# Reshaping a minibinder's interface with a Pseudomonas DUF6966 protein

The starting design is a 93-residue helical minibinder that sits against a DUF6966 domain-containing protein from Pseudomonas, mainly through its second and third helices. All structures here are modelled, and every effect on binding is a computed judgment rather than a measurement.

Target sequence: MNNYESAVLVLEEMATLLDMAGIRDWAEGLRRVGSYSESEATVLYSAVLRMYGGSGSLSDIVLYHDGKLLKAENDRFDELRSKLYLICR

Starting design: FIREMRGFFRYVERQRRALARLLARARREGAPRERVMRYINGLRRVERWRRRVVRLLRRGTRESLDDALHLAELFMRGGLIYLRDDIEEELRR

Co-folded model of the target and the binder:
């Protein structure tokens, strides 16, 4: 599986986790970035990388449901977040 | 538990010091605005996560203490992934 395909799969799983935690705006944003075609992979990677460094960024997200920390989901999201960065850098 | 929290606060202080040094050097050398902002936002992130953990520790319930440990571990694993190389290089100096 090439980097583009891996990034799209990671973005899809991250968006699903965000929906589970009710963070709809971020889920929609990740799905939008994941809809770039393989010929647009450089645009996809650039869009992803811009998500890590700003205030209120992807790096600050913690998953909760009804005020409770979703521990397993946060562990998986953290793994995916690190993998996504390393794919796109 | 106490050992893990001491480890987290040592980690946080180390990252803060490295980022402060990176920021000072970047300003001195006239680095691009984007790099300067990356370090500023990194310092803000370190403080935000420190406060998240402290707030849970102060609450003091079994659940909030478990949450504090989990968040501390999450942050140490990957909270600064996009700055890791810069910080590690700085710490080697």
């Amino acid at each position: 599986m090439n980097n583009y395909e891996s990034a799209v799969l990671v973005l899809e799983e991250m968006a699903t986790l965000l929906d589970m935690a009710g963070i709809r705006d971020w889920a929609e944003g990740l799905r939008r970035v994941g809809s770039y075609s393989e010929s647009e992979a450089t645009v996809l990677y650039s869009a992803v990388l811009r998500m890590y460094g700003g205030s209120g960024s992807l790096s600050d997200i913690v998953l909760y449901h009804d005020g409770k920390l979703l521990k397993a989901e946060n562990d998986r999201f953290d793994e995916l977040r690190s993998k996504l960065y390393l794919i796109c850098r | 538990f106490i050992r893990e929290m001491r480890g987290f606060f040592r980690y946080v202080e180390r990252q803060r010091r490295a980022l402060a040094r990176l920021l000072a050097r970047a300003r001195r050398e006239g680095a691009p605005r984007e790099r300067v902002m990356r370090y500023i936002n990194g310092l803000r992130r370190v403080e935000r996560w420190r406060r998240r953990v402290v707030r849970l520790l102060r609450r003091g319930t079994r659940e909030s203490l478990d949450d504090a440990l989990h968040l501390a571990e999450l942050f140490m694993r990957g909270g600064l992934i996009y700055l890791r190389d810069d910080i590690e290089e700085e710490l080697r100096r």

On binder helix 2, N41 and R45 meet a glycine-rich target loop, while R45, R48, W49 and R52 surround target D60. Helix 3 runs along target K68, L69, K71, N74, D75 and D78. In the following binder loop, I81 and Y82 rest on target Y52 and Y85, and D85 on helix 4 pairs with target R89. Mutations always refer to the binder.

## The two central helices

The first variant is W49M/L74K. Binder W49 hydrogen-bonds to target D60 and covers V62, while L74 lies against target N74 and D78. When introduced into this binder, the pair is predicted to impair binding severely. M49 makes no lasting contact, and binder R52 loses its hydrogen bond. K74 bonds to target I61's backbone and pairs with D78, but approaches positively charged R81. Lost anchoring and repulsion may both contribute.

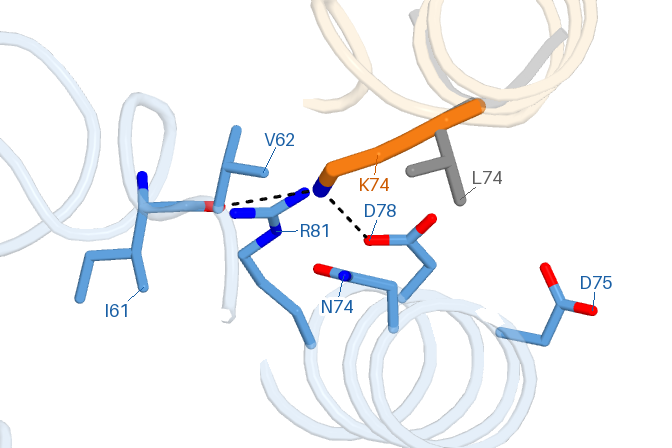
L74K near target I61, D78 and R81, with the old side chain gray, the new one orange and target residues blue. These views use one predicted model apiece and draw its polar contacts as dashes; some don't hold up in repeat predictions, and the text doesn't count them.

R45Y/R52H/L71A/L74N changes two arginines that engage target D60 and two leucines that cover target V62, L69, N74 and D78. It leaves a much weaker predicted binder. No reliable pose emerges, perhaps because polar anchors and nonpolar packing disappear together.

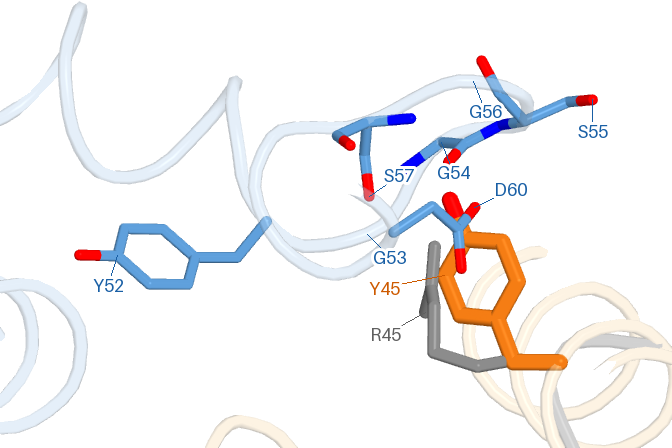
R45Y, overlaid on the earlier pose, beside target G54, S57 and D60.

G7R/R52M replaces a helix 1 glycine with no stable target contact and the arginine that bonds to target D60's backbone. Modelled binding deteriorates sharply versus the best design so far. The binder cannot be placed with confidence. Methionine's side chain cannot donate that hydrogen bond, although G7R could also matter.

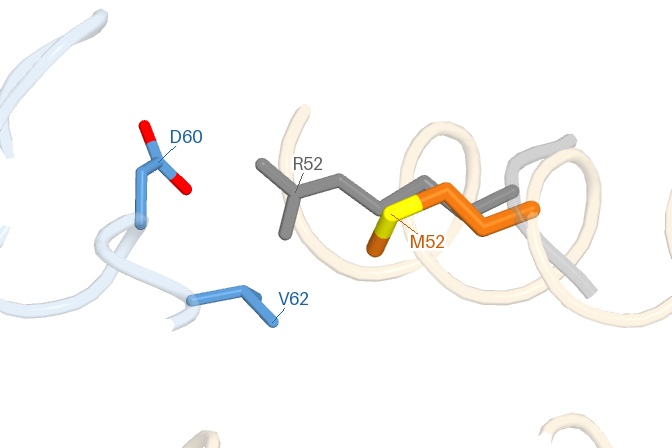
R52M beside target D60 and V62.

R52K/D67S alters the same arginine and an aspartate that touches target L69 and pairs with K71. The predicted outcome is a large loss of affinity, with no dependable pose. Keeping a positive charge at position 52 is apparently insufficient when the D67 salt bridge is also removed.

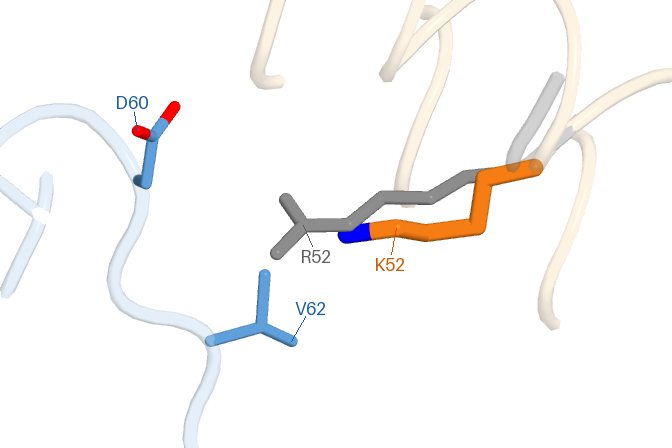
R52K, overlaid on the earlier pose, near target D60 and V62.

In R48P/L74F, the original arginine forms a salt bridge with target D60, and the leucine touches target N74 and D78. These mutations are expected to impair binding greatly. The pose becomes uncertain; proline may distort helix 2, and phenylalanine may fit the leucine's site poorly.

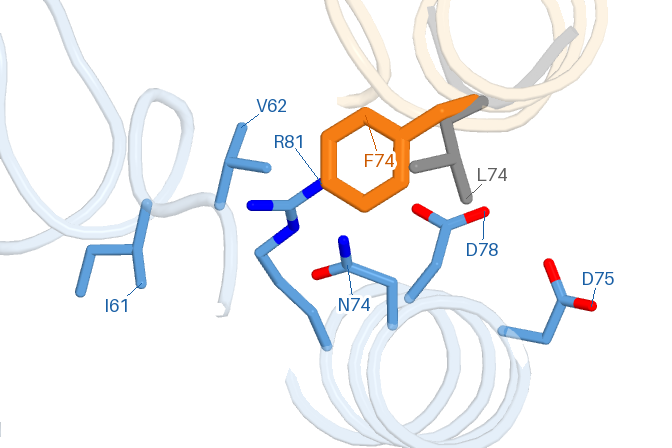
L74F among target I61, N74, D78 and R81.

## Helix 3 and the adjoining loop

D66A/H70F/R77K/I81M spans this region. Binder D66 grazes target K71; H70 touches target L69 and hydrogen-bonds to K71 and D75. Binder R77 pairs with target D75 and D78, and I81 rests on target Y52 and Y85. The combination yields a stronger predicted binder and becomes the best design so far.

F70 spreads across target L69, K71, N74 and D75, suggesting that broad packing can replace histidine's hydrogen bonds. A66 remains peripheral, K77 pairs only with target D75, and M81 touches target S82 and Y85. This variant cannot apportion the credit.

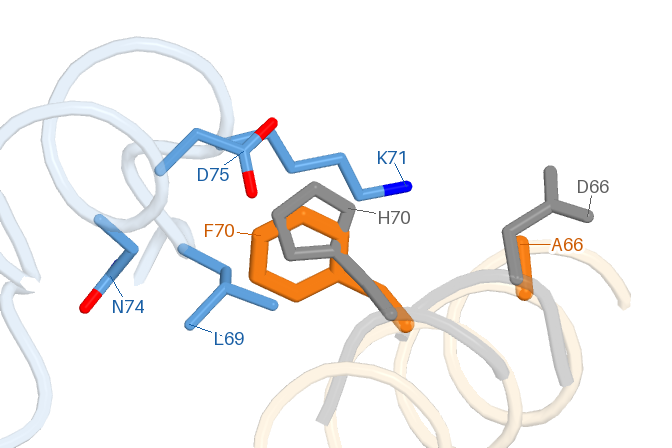
H70F and D66A beside target L69, K71, N74 and D75.

On this new background comes R52H/L74S/G79Y/Y82H. Binder R52 bonds to target D60, L74 touches target D78, G79 brushes target S59, and Y82 covers target Y52, G53 and Y85. Computed binding falls steeply, and no convincing pose remains. Lost packing, a lost hydrogen bond or crowding in the loop could each be responsible.

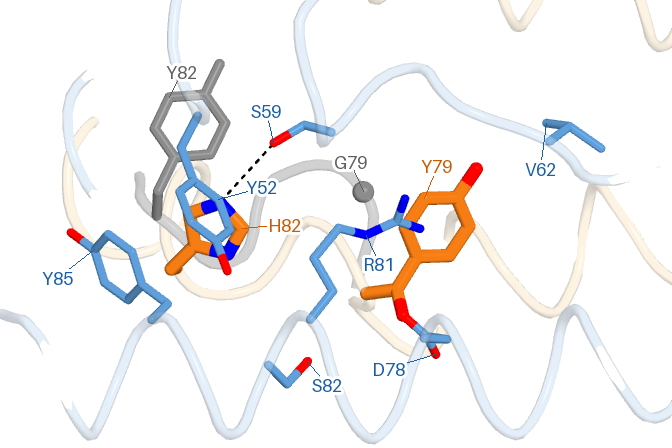
Y82H and G79Y near target Y52, S59 and Y85.

R52H/Y82M repeats the change beside target D60 and replaces the ring resting on target Y52, G53 and Y85. The prediction is a large loss of affinity. H52 has no steady partner, and M82 lies against target S82, Y85 and L86. The binder shifts and loses hydrogen bonds to target G53 and G54, suggesting that the disturbance spreads across the interface.

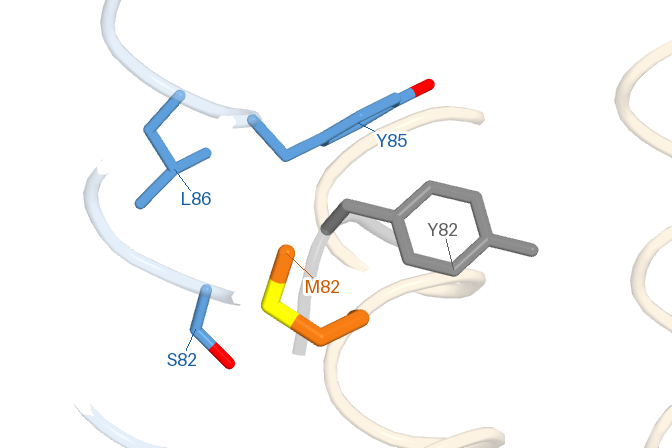
Y82M near target S82, Y85 and L86, with the old binder overlaid on the new pose.

## Around target D60

R45K/R52K/A66L/M81Q changes both R45, which engages target G54, S57, S59 and D60, and R52, which bonds to target D60. Binder A66 skims target K71, and M81 touches target S82 and Y85. Together, the mutations are predicted to impair binding. K45 engages only target S59, K52 scarcely reaches target V62, and L66 stays peripheral. Q81 adds hydrogen bonds to target S82, but these probably cannot offset losing the arginines' reach and multiple donors.

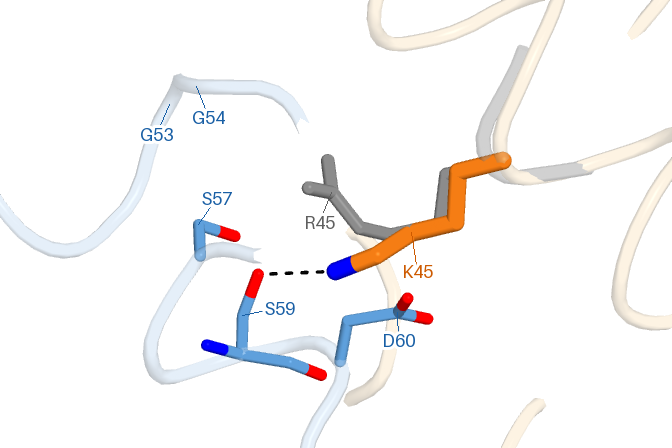
R45K beside target G54, S57, S59 and D60.

R52W changes only the residue bonding to target D60's backbone. It leaves the binder much weaker in the prediction. W52 lies against target V62 and Y64, but the backbone bond is gone, as is binder W49's hydrogen bond to D60. Aromatic packing seems a poor substitute for this polar network.

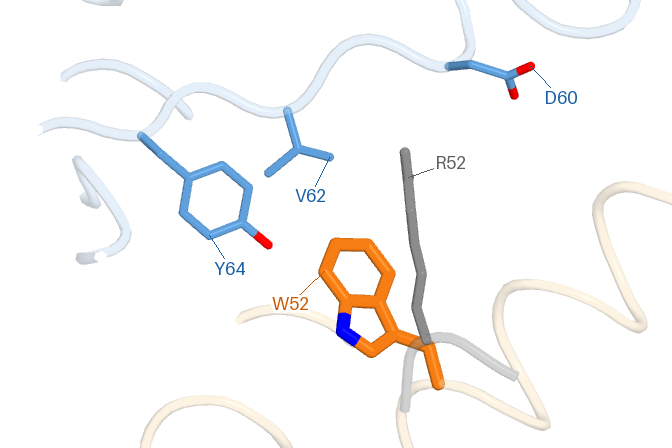
R52W near target D60, V62 and Y64.

W49G/E63Y replaces the tryptophan on target D60 and V62 and the glutamate paired with target K68. Predicted binding deteriorates markedly, with no trustworthy pose. Glycine removes the indole and may loosen the helix, while tyrosine cannot preserve the salt bridge.

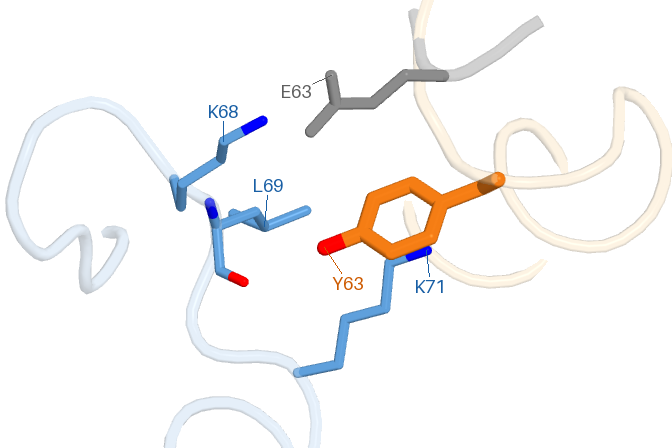
E63Y, overlaid on the earlier pose, near target K68, L69 and K71.

## Target D75 and D78

K77R restores the starting residue where lysine pairs with target D75. The predicted outcome is a gain of affinity, and this becomes the best design so far. R77 bridges both target D75 and D78, probably because its broad guanidinium group can span acids that lysine's single amine does not.

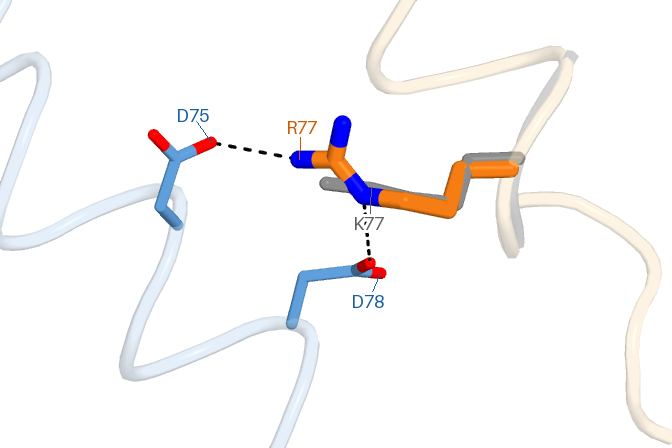
K77R beside target D75 and D78.

N41H/R77M changes that arginine and an asparagine that bonds to target G53's backbone and touches G54. Introducing the pair is predicted to impair binding severely. H41 keeps those loop contacts, but M77 only grazes target D78, and the pose shifts. The missing salt bridges are the likelier cause, although neither mutation is isolated.

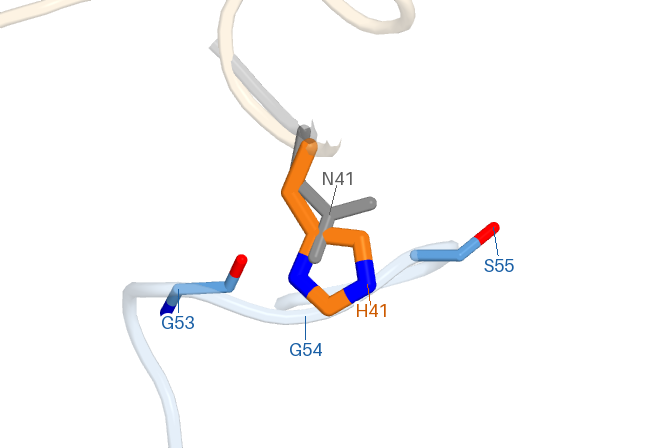
N41H beside target G53, G54 and S55.

## The loop against target Y52 and Y85

M81Y puts a ring where methionine touches target S82 and Y85. It leaves a far weaker predicted binder. Y81 contacts target Y85 and L86 but gives up S82. That modest exchange hardly explains the size of the loss; the rigid ring may fit awkwardly.

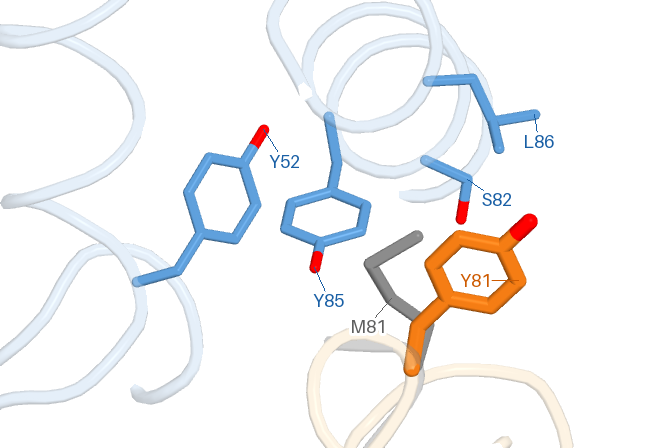
M81Y among target Y52, S82, Y85 and L86.

M81I exchanges the same methionine, on target S82 and Y85, for the starting isoleucine. Modelled binding holds about steady, so the best design so far keeps methionine. I81 retains both contacts and adds target Y52, suggesting that either nonpolar side chain serves.

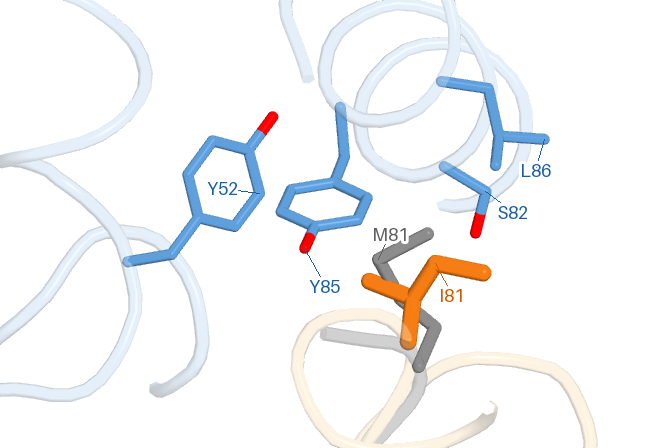
M81I among target Y52, S82, Y85 and L86.

In A18V/A66D/G78N/M81P, binder A18 has no stable target partner, A66 and G78 skim target K71 and D78 respectively, and M81 touches target S82 and Y85. The computed outcome is a loss of affinity. V18 and D66 add no contacts, N78 hydrogen-bonds to target S82, and P81 touches only target Y52. Reduced packing or an altered loop shape may be responsible.

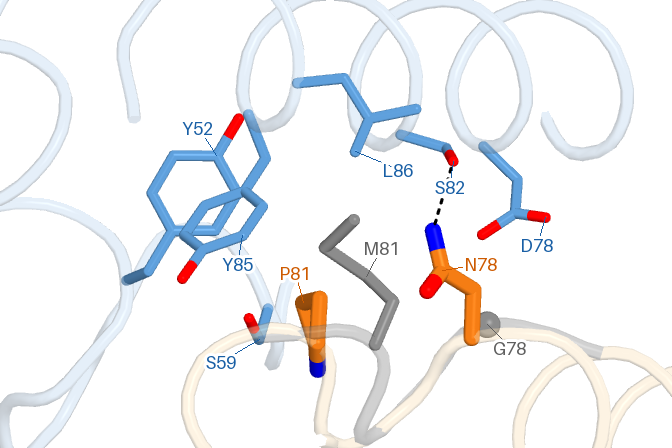
M81P and G78N near target Y52, D78, S82 and Y85.

M81I/Y82D changes the methionine on target S82 and Y85 along with the tyrosine on target Y52, G53 and Y85. In this binder, the pair is predicted to improve binding, and both mutations are carried forward.

I81 contacts target Y52, S82, Y85 and L86. D82 touches both target tyrosines and makes a backbone hydrogen bond to Y85. Binder R45 also rearranges, trading hydrogen bonds with target G54 and S57 for one to Y52's backbone. Since M81I alone makes little difference, Y82D probably drives the gain, at least alongside isoleucine, perhaps because a smaller residue lets the loop settle closer.

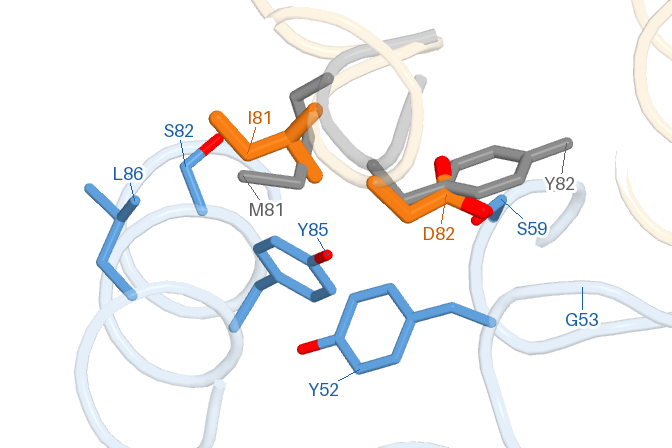
Y82D and M81I beside target Y52, S82, Y85 and L86.

## The target's glycine-rich loop

R45W replaces the arginine that now bonds to target Y52's backbone and rests on S59. It leaves a much weaker predicted binder, without a well-defined pose. The bulky, uncharged indole probably cannot reproduce arginine's flexible polar reach.

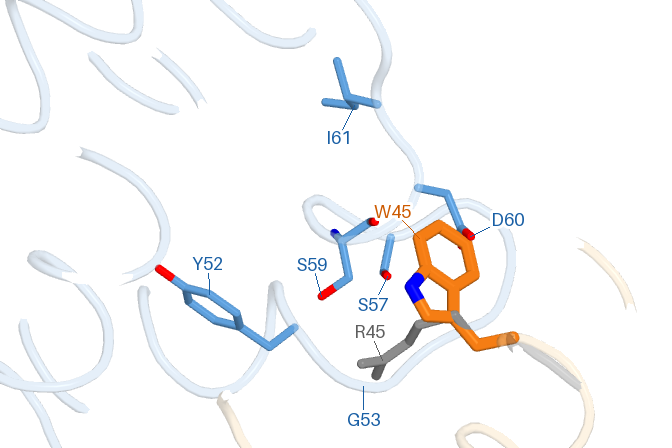
R45W, overlaid on the earlier pose, near target Y52, S59 and D60.

N41S/R45H/L74R/D82M changes N41 at target G53 and G54, R45 at target Y52 and S59, L74 at target N74 and D78, and D82 at the target tyrosines Y52 and Y85. Predicted binding deteriorates sharply versus the best design so far. S41 bonds to target G54, while H45 and M82 make packing contacts but lose their predecessors' hydrogen bonds. R74, like the earlier lysine, engages target I61 and D78 but approaches R81. Repulsion may compound these losses, as may the release of binder R52's hydrogen bond and D85's salt bridge.

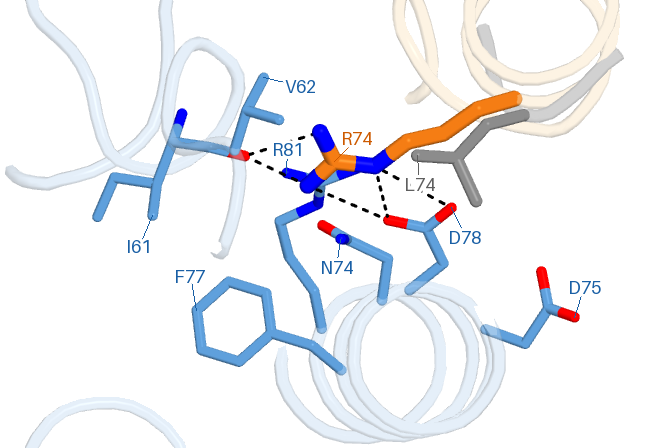
L74R near target I61, D78 and R81.

## The whole interface

The best design overall carries D66A/H70F/Y82D, with positions 77 and 81 back at their starting residues. It is predicted to bind far better than the starting design, through a confidently modelled interface.

Final design: FIREMRGFFRYVERQRRALARLLARARREGAPRERVMRYINGLRRVERWRRRVVRLLRRGTRESLADALFLAELFMRGGLIDLRDDIEEELRR

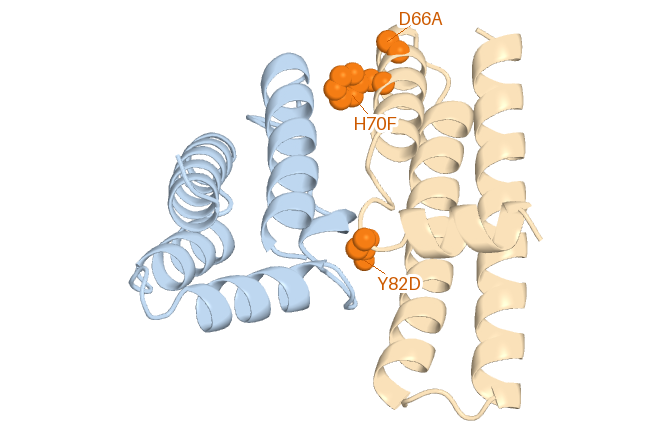
The final complex, with the target pale blue, the binder pale orange and side chains that differ from the start as orange spheres.

The predictions favor a polar grip from binder helix 2: N41 and R45 beside the glycine-rich loop, and R48, W49 and R52 around target D60. On helix 3, they favor nonpolar packing from F70, L71 and L74, with arginine over lysine at 77, although that arginine pairs only with target D75 in the final model. The binder loop suits isoleucine or methionine at 81 and, alongside isoleucine, aspartate at 82. Binder E63, D67 and D85 complement target K68, K71 and R89.

The clearest things to avoid are tryptophan at binder positions 45 or 52 and tyrosine at 81. The predictions also discourage other replacements of those arginines, removing W49, neutralizing 77, placing a positive charge at 74, and proline at 48 or 81, though that evidence comes only from combined mutations.